Interviewer: What chemical problem does this site pose for a binder?

Designer: It mixes exposed backbone and small side chains with scattered charges, so a partner must fit closely while satisfying polar groups. The target is a bacterial protein containing a desulfoferrodoxin ferrous iron-binding domain, and the binder is a nanobody. The structures here are modeled, and every statement about binding is a prediction from a computed interface score.

Interviewer: Here are the sequences, each numbered sequentially rather than by an antibody scheme.

Target: MKRRGFLQTGLVAAGAALALPVRTFGADCADMAGGLYYTVESPGRWAAKAAGHAPNVSVRSGADGAILQVVTGHEMKPFEHYIIKHVVLNDRFRFVSETMFDPTSGKAPVSEFHVGNYRGKLYVLSVCNKHDTWLKEVDLT

Starting nanobody: DVQLVESGGGLVQPGGSLRLSCAASESISSSKFIAWYRQGPGEQRELVAVILRDGSTDYADSVKGRFTISRDNAKNMVYLLMSNLRPEDTAVYYCNRNLDGPWGQGTQVTVSS

The two are predicted to dock like this:
Amino acid sequence: MKRRGFLQTGLVAAGAALALPVRTFGADCADMAGGLYYTVESPGRWAAKAAGHAPNVSVRSGADGAILQVVTGHEMKPFEHYIIKHVVLNDRFRFVSETMFDPTSGKAPVSEFHVGNYRGKLYVLSVCNKHDTWLKEVDLT
Amino acid sequence: DVQLVESGGGLVQPGGSLRLSCAASESISSSKFIAWYRQGPGEQRELVAVILRDGSTDYADSVKGRFTISRDNAKNMVYLLMSNLRPEDTAVYYCNRNLDGPWGQGTQVTVSS
Repeated sequence: MKRRGFLQTGLVAAGAALALPVRTFGADCADMAGGLYYTVESPGRWAAKAAGHAPNVSVRSGADGAILQVVTGHEMKPFEHYIIKHVVLNDRFRFVSETMFDPTSGKAPVSEFHVGNYRGKLYVLSVCNKHDTWLKEVDLT
Repeated sequence: DVQLVESGGGLVQPGGSLRLSCAASESISSSKFIAWYRQGPGEQRELVAVILRDGSTDYADSVKGRFTISRDNAKNMVYLLMSNLRPEDTAVYYCNRNLDGPWGQGTQVTVSS
């Protein structure tokens, strides 16, 4: 596609330059599932790992708004194979909150996030030290 | 789909104890986690306790030190031992594995003087 050149009016010269993006990053975030991050629906190279890696999210209302309770059904072998953290992102994939896990504590990778009056989509991540980042979408209506 | 059936609820005085049982229709030895949830009147379900396949556990802050989750893979059972019960523990209690459906009927726990 060609855009008109730009000529300015000091001379009788007409034309328009194509205004092309100087730096184009054409990746759609939806195209990243199964490669950059993983979901139950798009597990990519980790097809057999979804049940133990995808975060399981339940939602309830508290006094101060919505609360997410997150479980990853994964063992916590210190520094060998464990869930590093849970992360909550907003609908623009911006950081909201995280819980870091201590794999030596003997506790399950369970977290709670108080997200207040937020409405719309949130993305919950579960990050494994061996099997990458797993994402679950949650819709707060 | 694994069917889970809750039992052991009842009416109990404050400070009392109950043991809830969750019977599975299939083996639970491969389940990634099994958890107890509760739903008070007009409330949504909340996570109460979780047990993973490796035996690790966690609890909601409101029940820490009072409730104990355990599993018996040979019997396909998960238990919730509740002690020092309070009126705010009144709810229908549900178990679920891997937080996938379906939910059972639950078992009512009522803590009242």

What does Leu99Arg, in the binder's CDR3, do?

Designer: It is predicted to diminish binding. Leu99 rests against the target's Asn56 and Ser58, while arginine keeps only Asn56. The binder's framework Gln44 also loses its hold on target Arg60 and Ser61, so the cost may extend beyond the mutated position. Leucine stays.

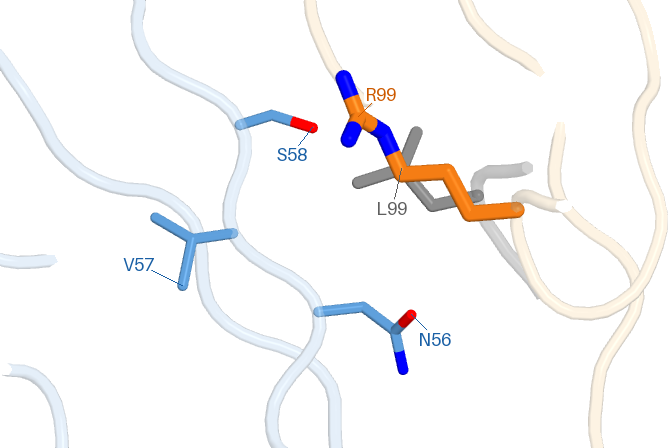
Leu99Arg beside target Asn56, Val57 and Ser58, with the old side chain gray, the new one orange and target residues blue. These views use one predicted model apiece and draw its polar contacts as dashes; the text goes by what most predictions agree on, which may be fewer bonds.

Interviewer: And Lys32Phe, in CDR1?

Designer: The prediction is essentially unchanged. Lysine lies against the target's Gly52 and Gly73, and the ring keeps both while adding Ala51. The positive charge therefore seems dispensable, but the extra contact earns nothing, and lysine remains.

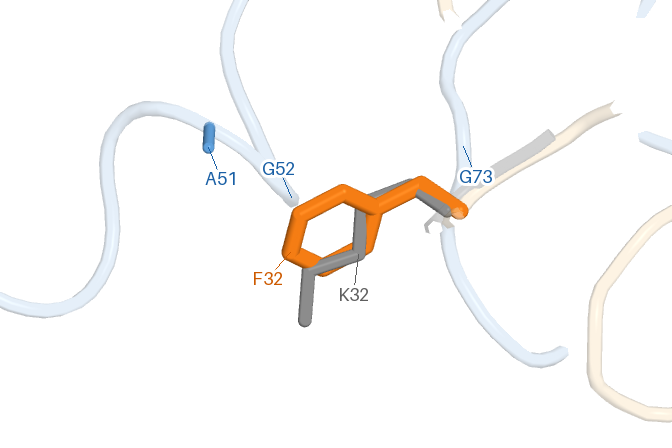
Lys32Phe with target Ala51, Gly52 and Gly73.

Interviewer: How does Lys32Ile compare?

Designer: It comes out behind in the prediction. Isoleucine reaches the target's Ala51 and Gly73 but gives up Gly52, and the binder's Leu47 stops resting against target Gln69. A side chain that branches near its backbone may fit poorly here.

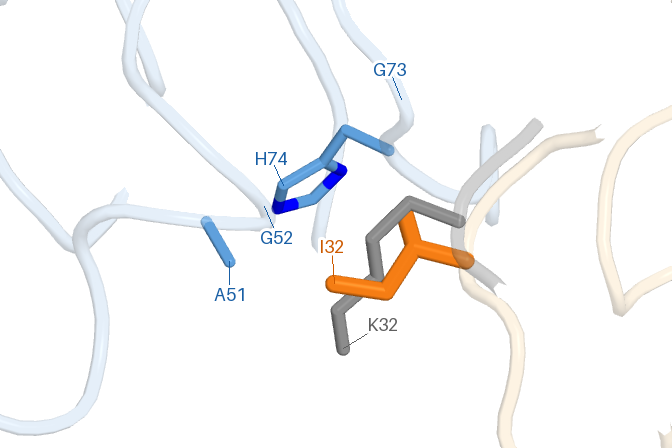
Lys32Ile with target Ala51, Gly52, Gly73 and His74.

Interviewer: What about Phe33Glu, next door in CDR1?

Designer: It is predicted to destabilize the complex severely. Phenylalanine covers the target's Asn56 and Val71, whereas the glutamate candidate yields no reliable binding arrangement. Replacing a nonpolar ring with a charge beside a valine is plausibly costly.

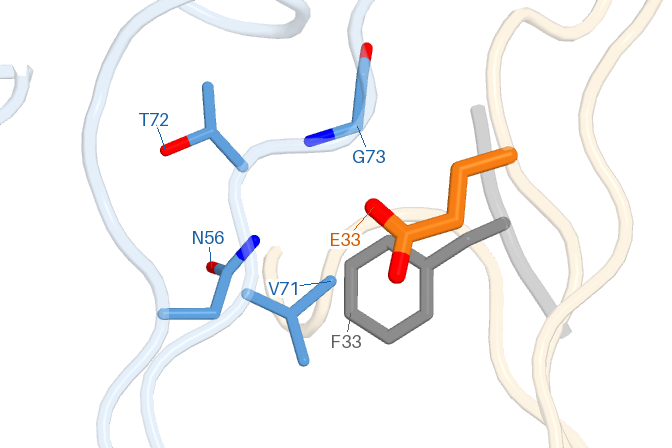
Phe33Glu with target Asn56, Val71, Thr72 and Gly73.

Interviewer: And Phe33Pro?

Designer: That candidate is inferior by the score. Proline touches the target's Gly73 but leaves Asn56 and Val71. Other contacts shift, with CDR2 gaining hydrogen bonds to the backbone of target Met76 and Gly106 while binder Gln44 loses one to Ser61. The gains apparently cannot replace the aromatic ring, so Phe33 stays.

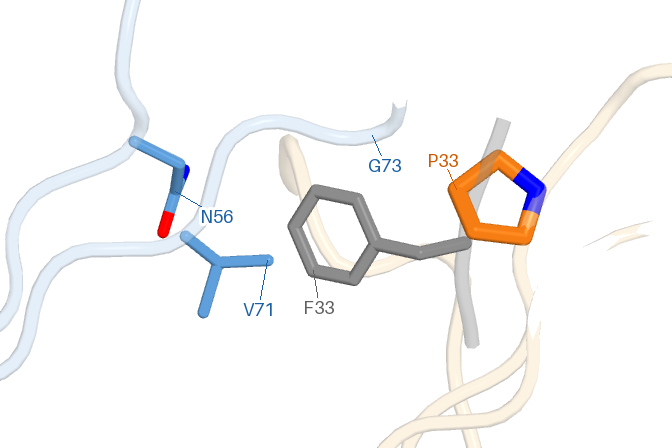
Phe33Pro with target Asn56, Val71 and Gly73.

Interviewer: What happens with Leu52Ile, in CDR2?

Designer: It is predicted to boost binding and becomes the running best. Leucine contacts the target's Ala108 and Pro109, and isoleucine extends that to Gly73 and His74. Binder Val50 now meets target Val71, and binder Asp54 hydrogen-bonds to the Met76 backbone. The two side chains are isomers, so shape is the likely reason.

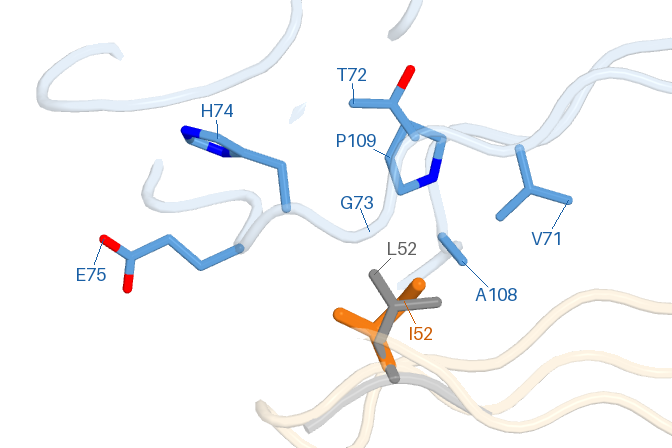
Leu52Ile with target Val71 through Glu75, Ala108 and Pro109.

Interviewer: From there, what does Asp54Asn do in the same loop?

Designer: It is level with the running best by the score. Asparagine still touches the target's Glu75 but lacks the hydrogen bond to Met76, and binder Ile52 loses Gly73, His74 and Pro109. Those losses may offset any relief from removing a negative charge beside glutamate. Aspartate stays.

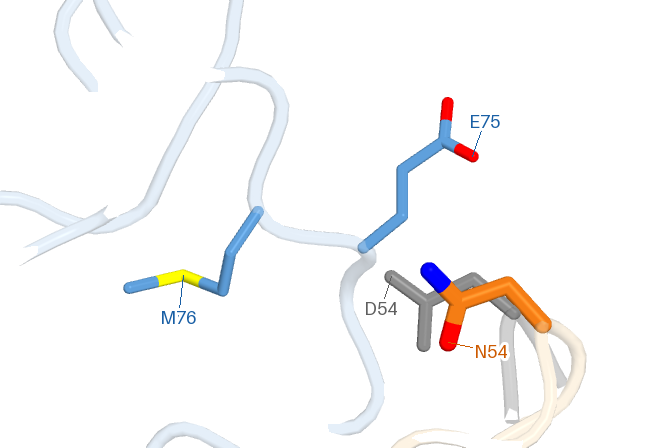
Asp54Asn with target Glu75 and Met76.

Interviewer: Back in CDR1, how does Lys32Thr fare?

Designer: The predicted effect is negative. In the running best, lysine touches the target's Ala51, Gly52 and Gly73, and threonine drops Gly52. Isoleucine at this position does likewise, while phenylalanine keeps it, suggesting that reach to Gly52 matters more than polarity.

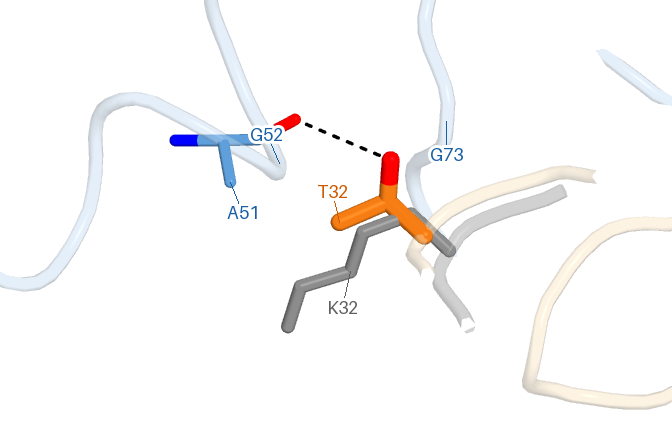
Lys32Thr with target Ala51, Gly52 and Gly73.

Interviewer: What of Asp54Tyr?

Designer: It makes no real difference to the prediction. Tyrosine maintains contact with the target's Glu75 but forfeits the hydrogen bond to Met76. The position seems to accept a large ring without rewarding it, and the running best stands.

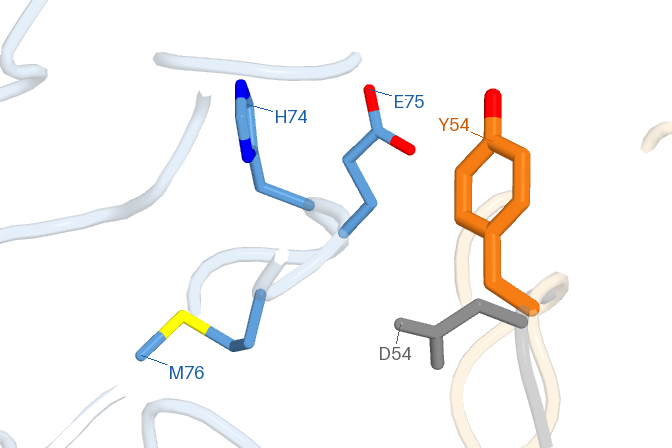
Asp54Tyr with target His74, Glu75 and Met76.

Interviewer: And Ser56Glu, also in CDR2?

Designer: It is predicted to destabilize the complex. Serine only grazes the target's Gly106, Lys107 and Ala108. Glutamate presses against them and Met76, hydrogen-bonding to the Met76 backbone. However, binder Asp54 loses its own bond there and sits close to the like-charged Glu75, while binder Gln44 loses a bond to Ser61. Those changes probably outweigh the added contact.

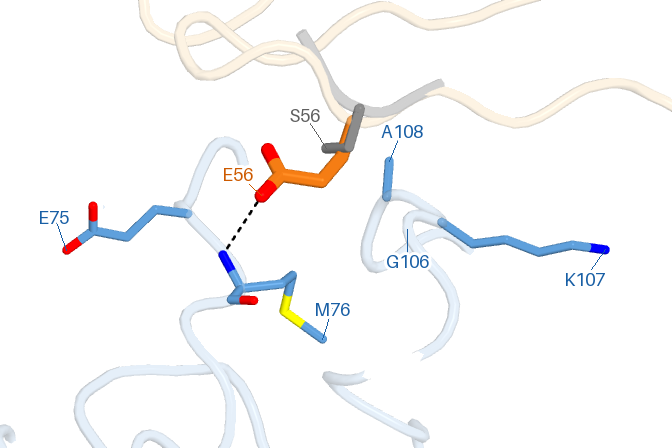
Ser56Glu with target Glu75, Met76, Gly106, Lys107 and Ala108.

Interviewer: How does Ile52Val do?

Designer: It comes out behind in the prediction. Isoleucine spans the target's Gly73, His74, Ala108 and Pro109, but valine retains only His74. Valine has the same branching with one carbon fewer, so it seems too short to bridge the two target loops.

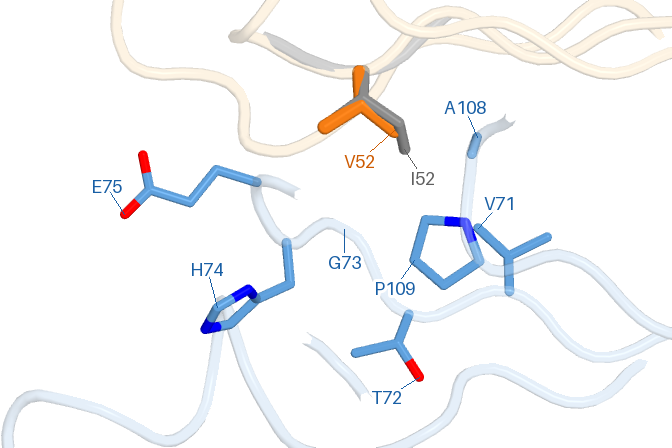
Ile52Val with target Val71 through Glu75, Ala108 and Pro109.

Interviewer: What does Ser56Phe bring?

Designer: A large negative effect is predicted. Where serine makes only glancing contact, the ring lies against the target's Met76, Gly106, Lys107 and Ala108. Some contacts form elsewhere, but binder Asp54 again ends up near target Glu75. Both larger replacements share that feature, so bulk here may push the loop into an unfavorable position.

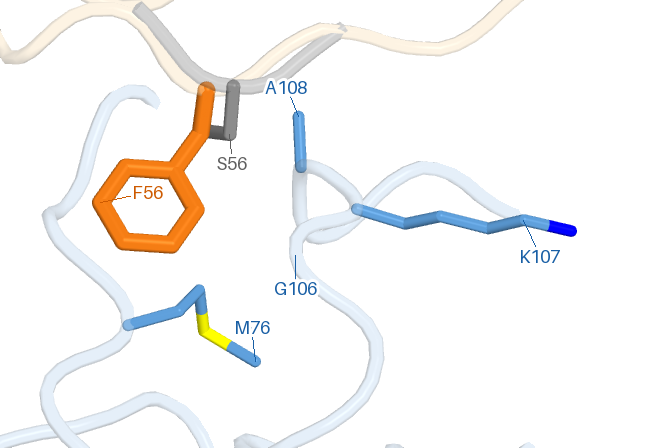
Ser56Phe with target Met76, Gly106, Lys107 and Ala108.

Interviewer: And the neighboring Thr57Arg?

Designer: The predicted effect is neutral. Both residues hydrogen-bond to the target's Ala108 backbone to backbone, which probably makes the side chain secondary. Binder Asp61 comes near the like-charged target Glu112 without evident net cost. Threonine is retained.

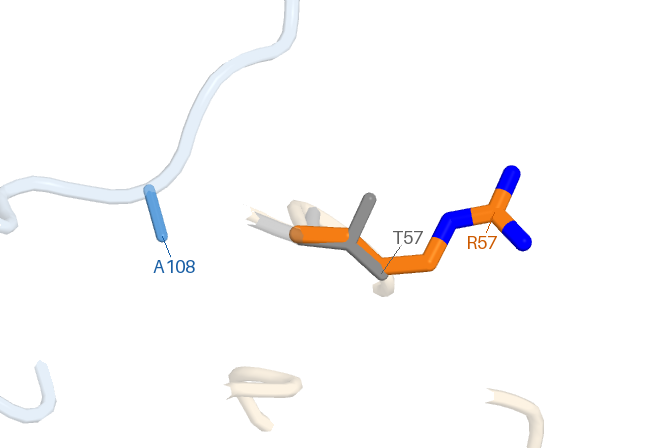
Thr57Arg with target Ala108.

Interviewer: What about Ile52Arg?

Designer: It is far inferior by the score. Isoleucine sits between the target's Gly73 and His74 on one side and Ala108 and Pro109 on the other. With arginine, the model cannot place the binder with any certainty. A long, charged side chain presumably does not suit that space.

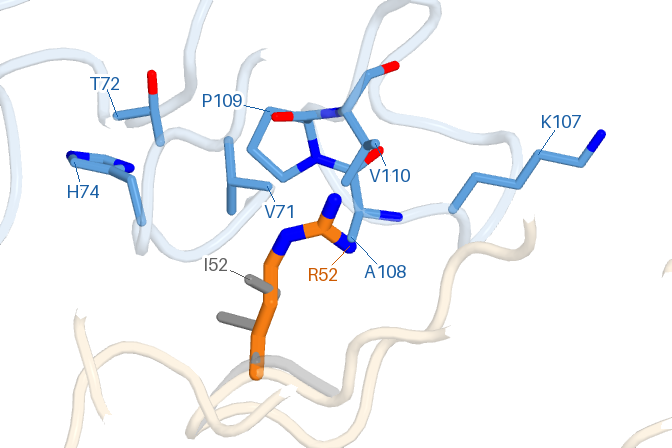
Ile52Arg laid onto the earlier design's pose, with target Val71, Thr72, His74 and Lys107 through Val110.

Interviewer: How does Asp58Asn, in CDR2, turn out?

Designer: It is predicted to stabilize the complex and is carried forward as the running best. Asparagine keeps aspartate's contact with the target's Val110 and adds a hydrogen bond to the Ala108 backbone. Its amide can donate to a carbonyl, as a charged carboxylate cannot, which likely explains the gain.

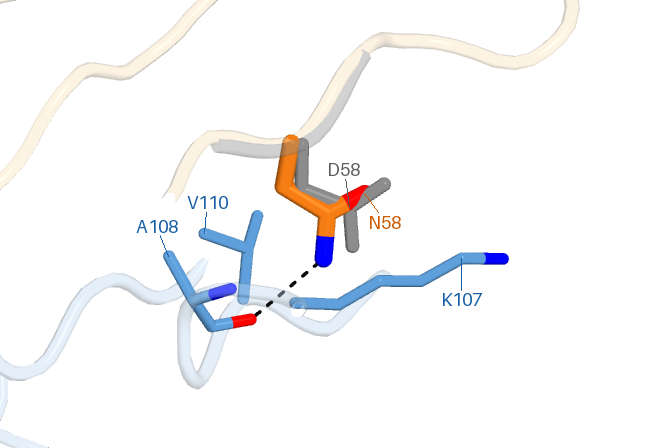
Asp58Asn with target Lys107, Ala108 and Val110.

Interviewer: And Asp54Ser on top of that?

Designer: It comes out ahead in the prediction and is kept. Aspartate rests against the target's Glu75, while serine hardly reaches it, and binder Ser56 gains a hydrogen bond to the Gly106 backbone. Asparagine and tyrosine also remove the charge without benefit, albeit before Asp58Asn, so small size may be what lets the loop settle.

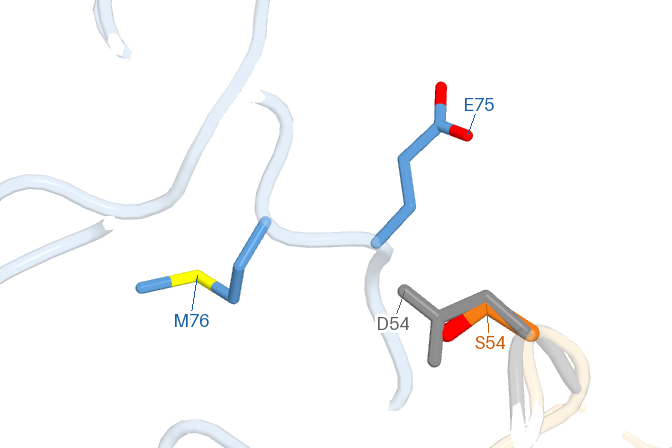
Asp54Ser with target Glu75 and Met76.

Interviewer: Which design is best overall?

Designer: The one combining Leu52Ile, Asp58Asn and Asp54Ser, all in CDR2. It is far superior to the start by the score, and its interface is predicted with confidence.

Final nanobody: DVQLVESGGGLVQPGGSLRLSCAASESISSSKFIAWYRQGPGEQRELVAVIIRSGSTNYADSVKGRFTISRDNAKNMVYLLMSNLRPEDTAVYYCNRNLDGPWGQGTQVTVSS

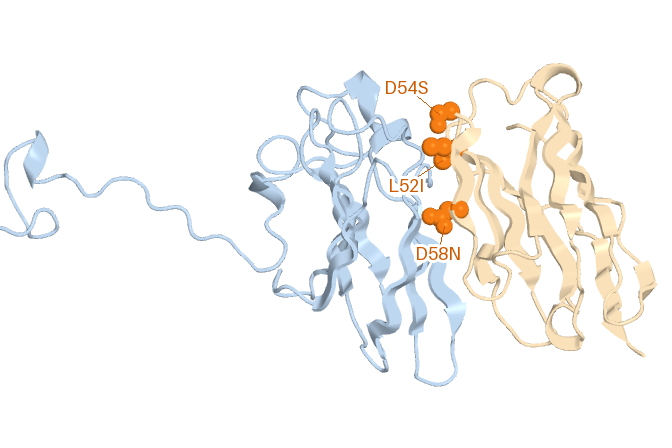
The whole final complex, with the target pale blue, the binder pale orange and side chains that differ from the start as orange spheres.

Interviewer: So what does this target want from a binder?

Designer: The predictions favor a CDR2 that pairs with the exposed backbone around target Gly106 and Ala108. That means a small serine at binder position 56, the main chain at 57 and an amide donor at 58, with another serine at 54 near target Glu75. At 52 they favor isoleucine over leucine, valine or arginine, although in the final model it contacts only Ala108, so its wider reach may not be the whole explanation.

They also favor keeping the binder's aromatic Phe33 over target Asn56 and Val71, its nonpolar Leu99 along Asn56 to Ser58, and a side chain at 32 that reaches Gly52. The framework contributes too, with binder Gln44 to Leu47 meeting target Arg60, Ser61 and Gln69, though no candidate mutates it.

The predictions disfavor charge at binder positions 33, 52 and 99, proline at 33, early branching at 32 and bulk at 56. On this surface, they reward close fit and backbone hydrogen bonds more consistently than extra contact alone.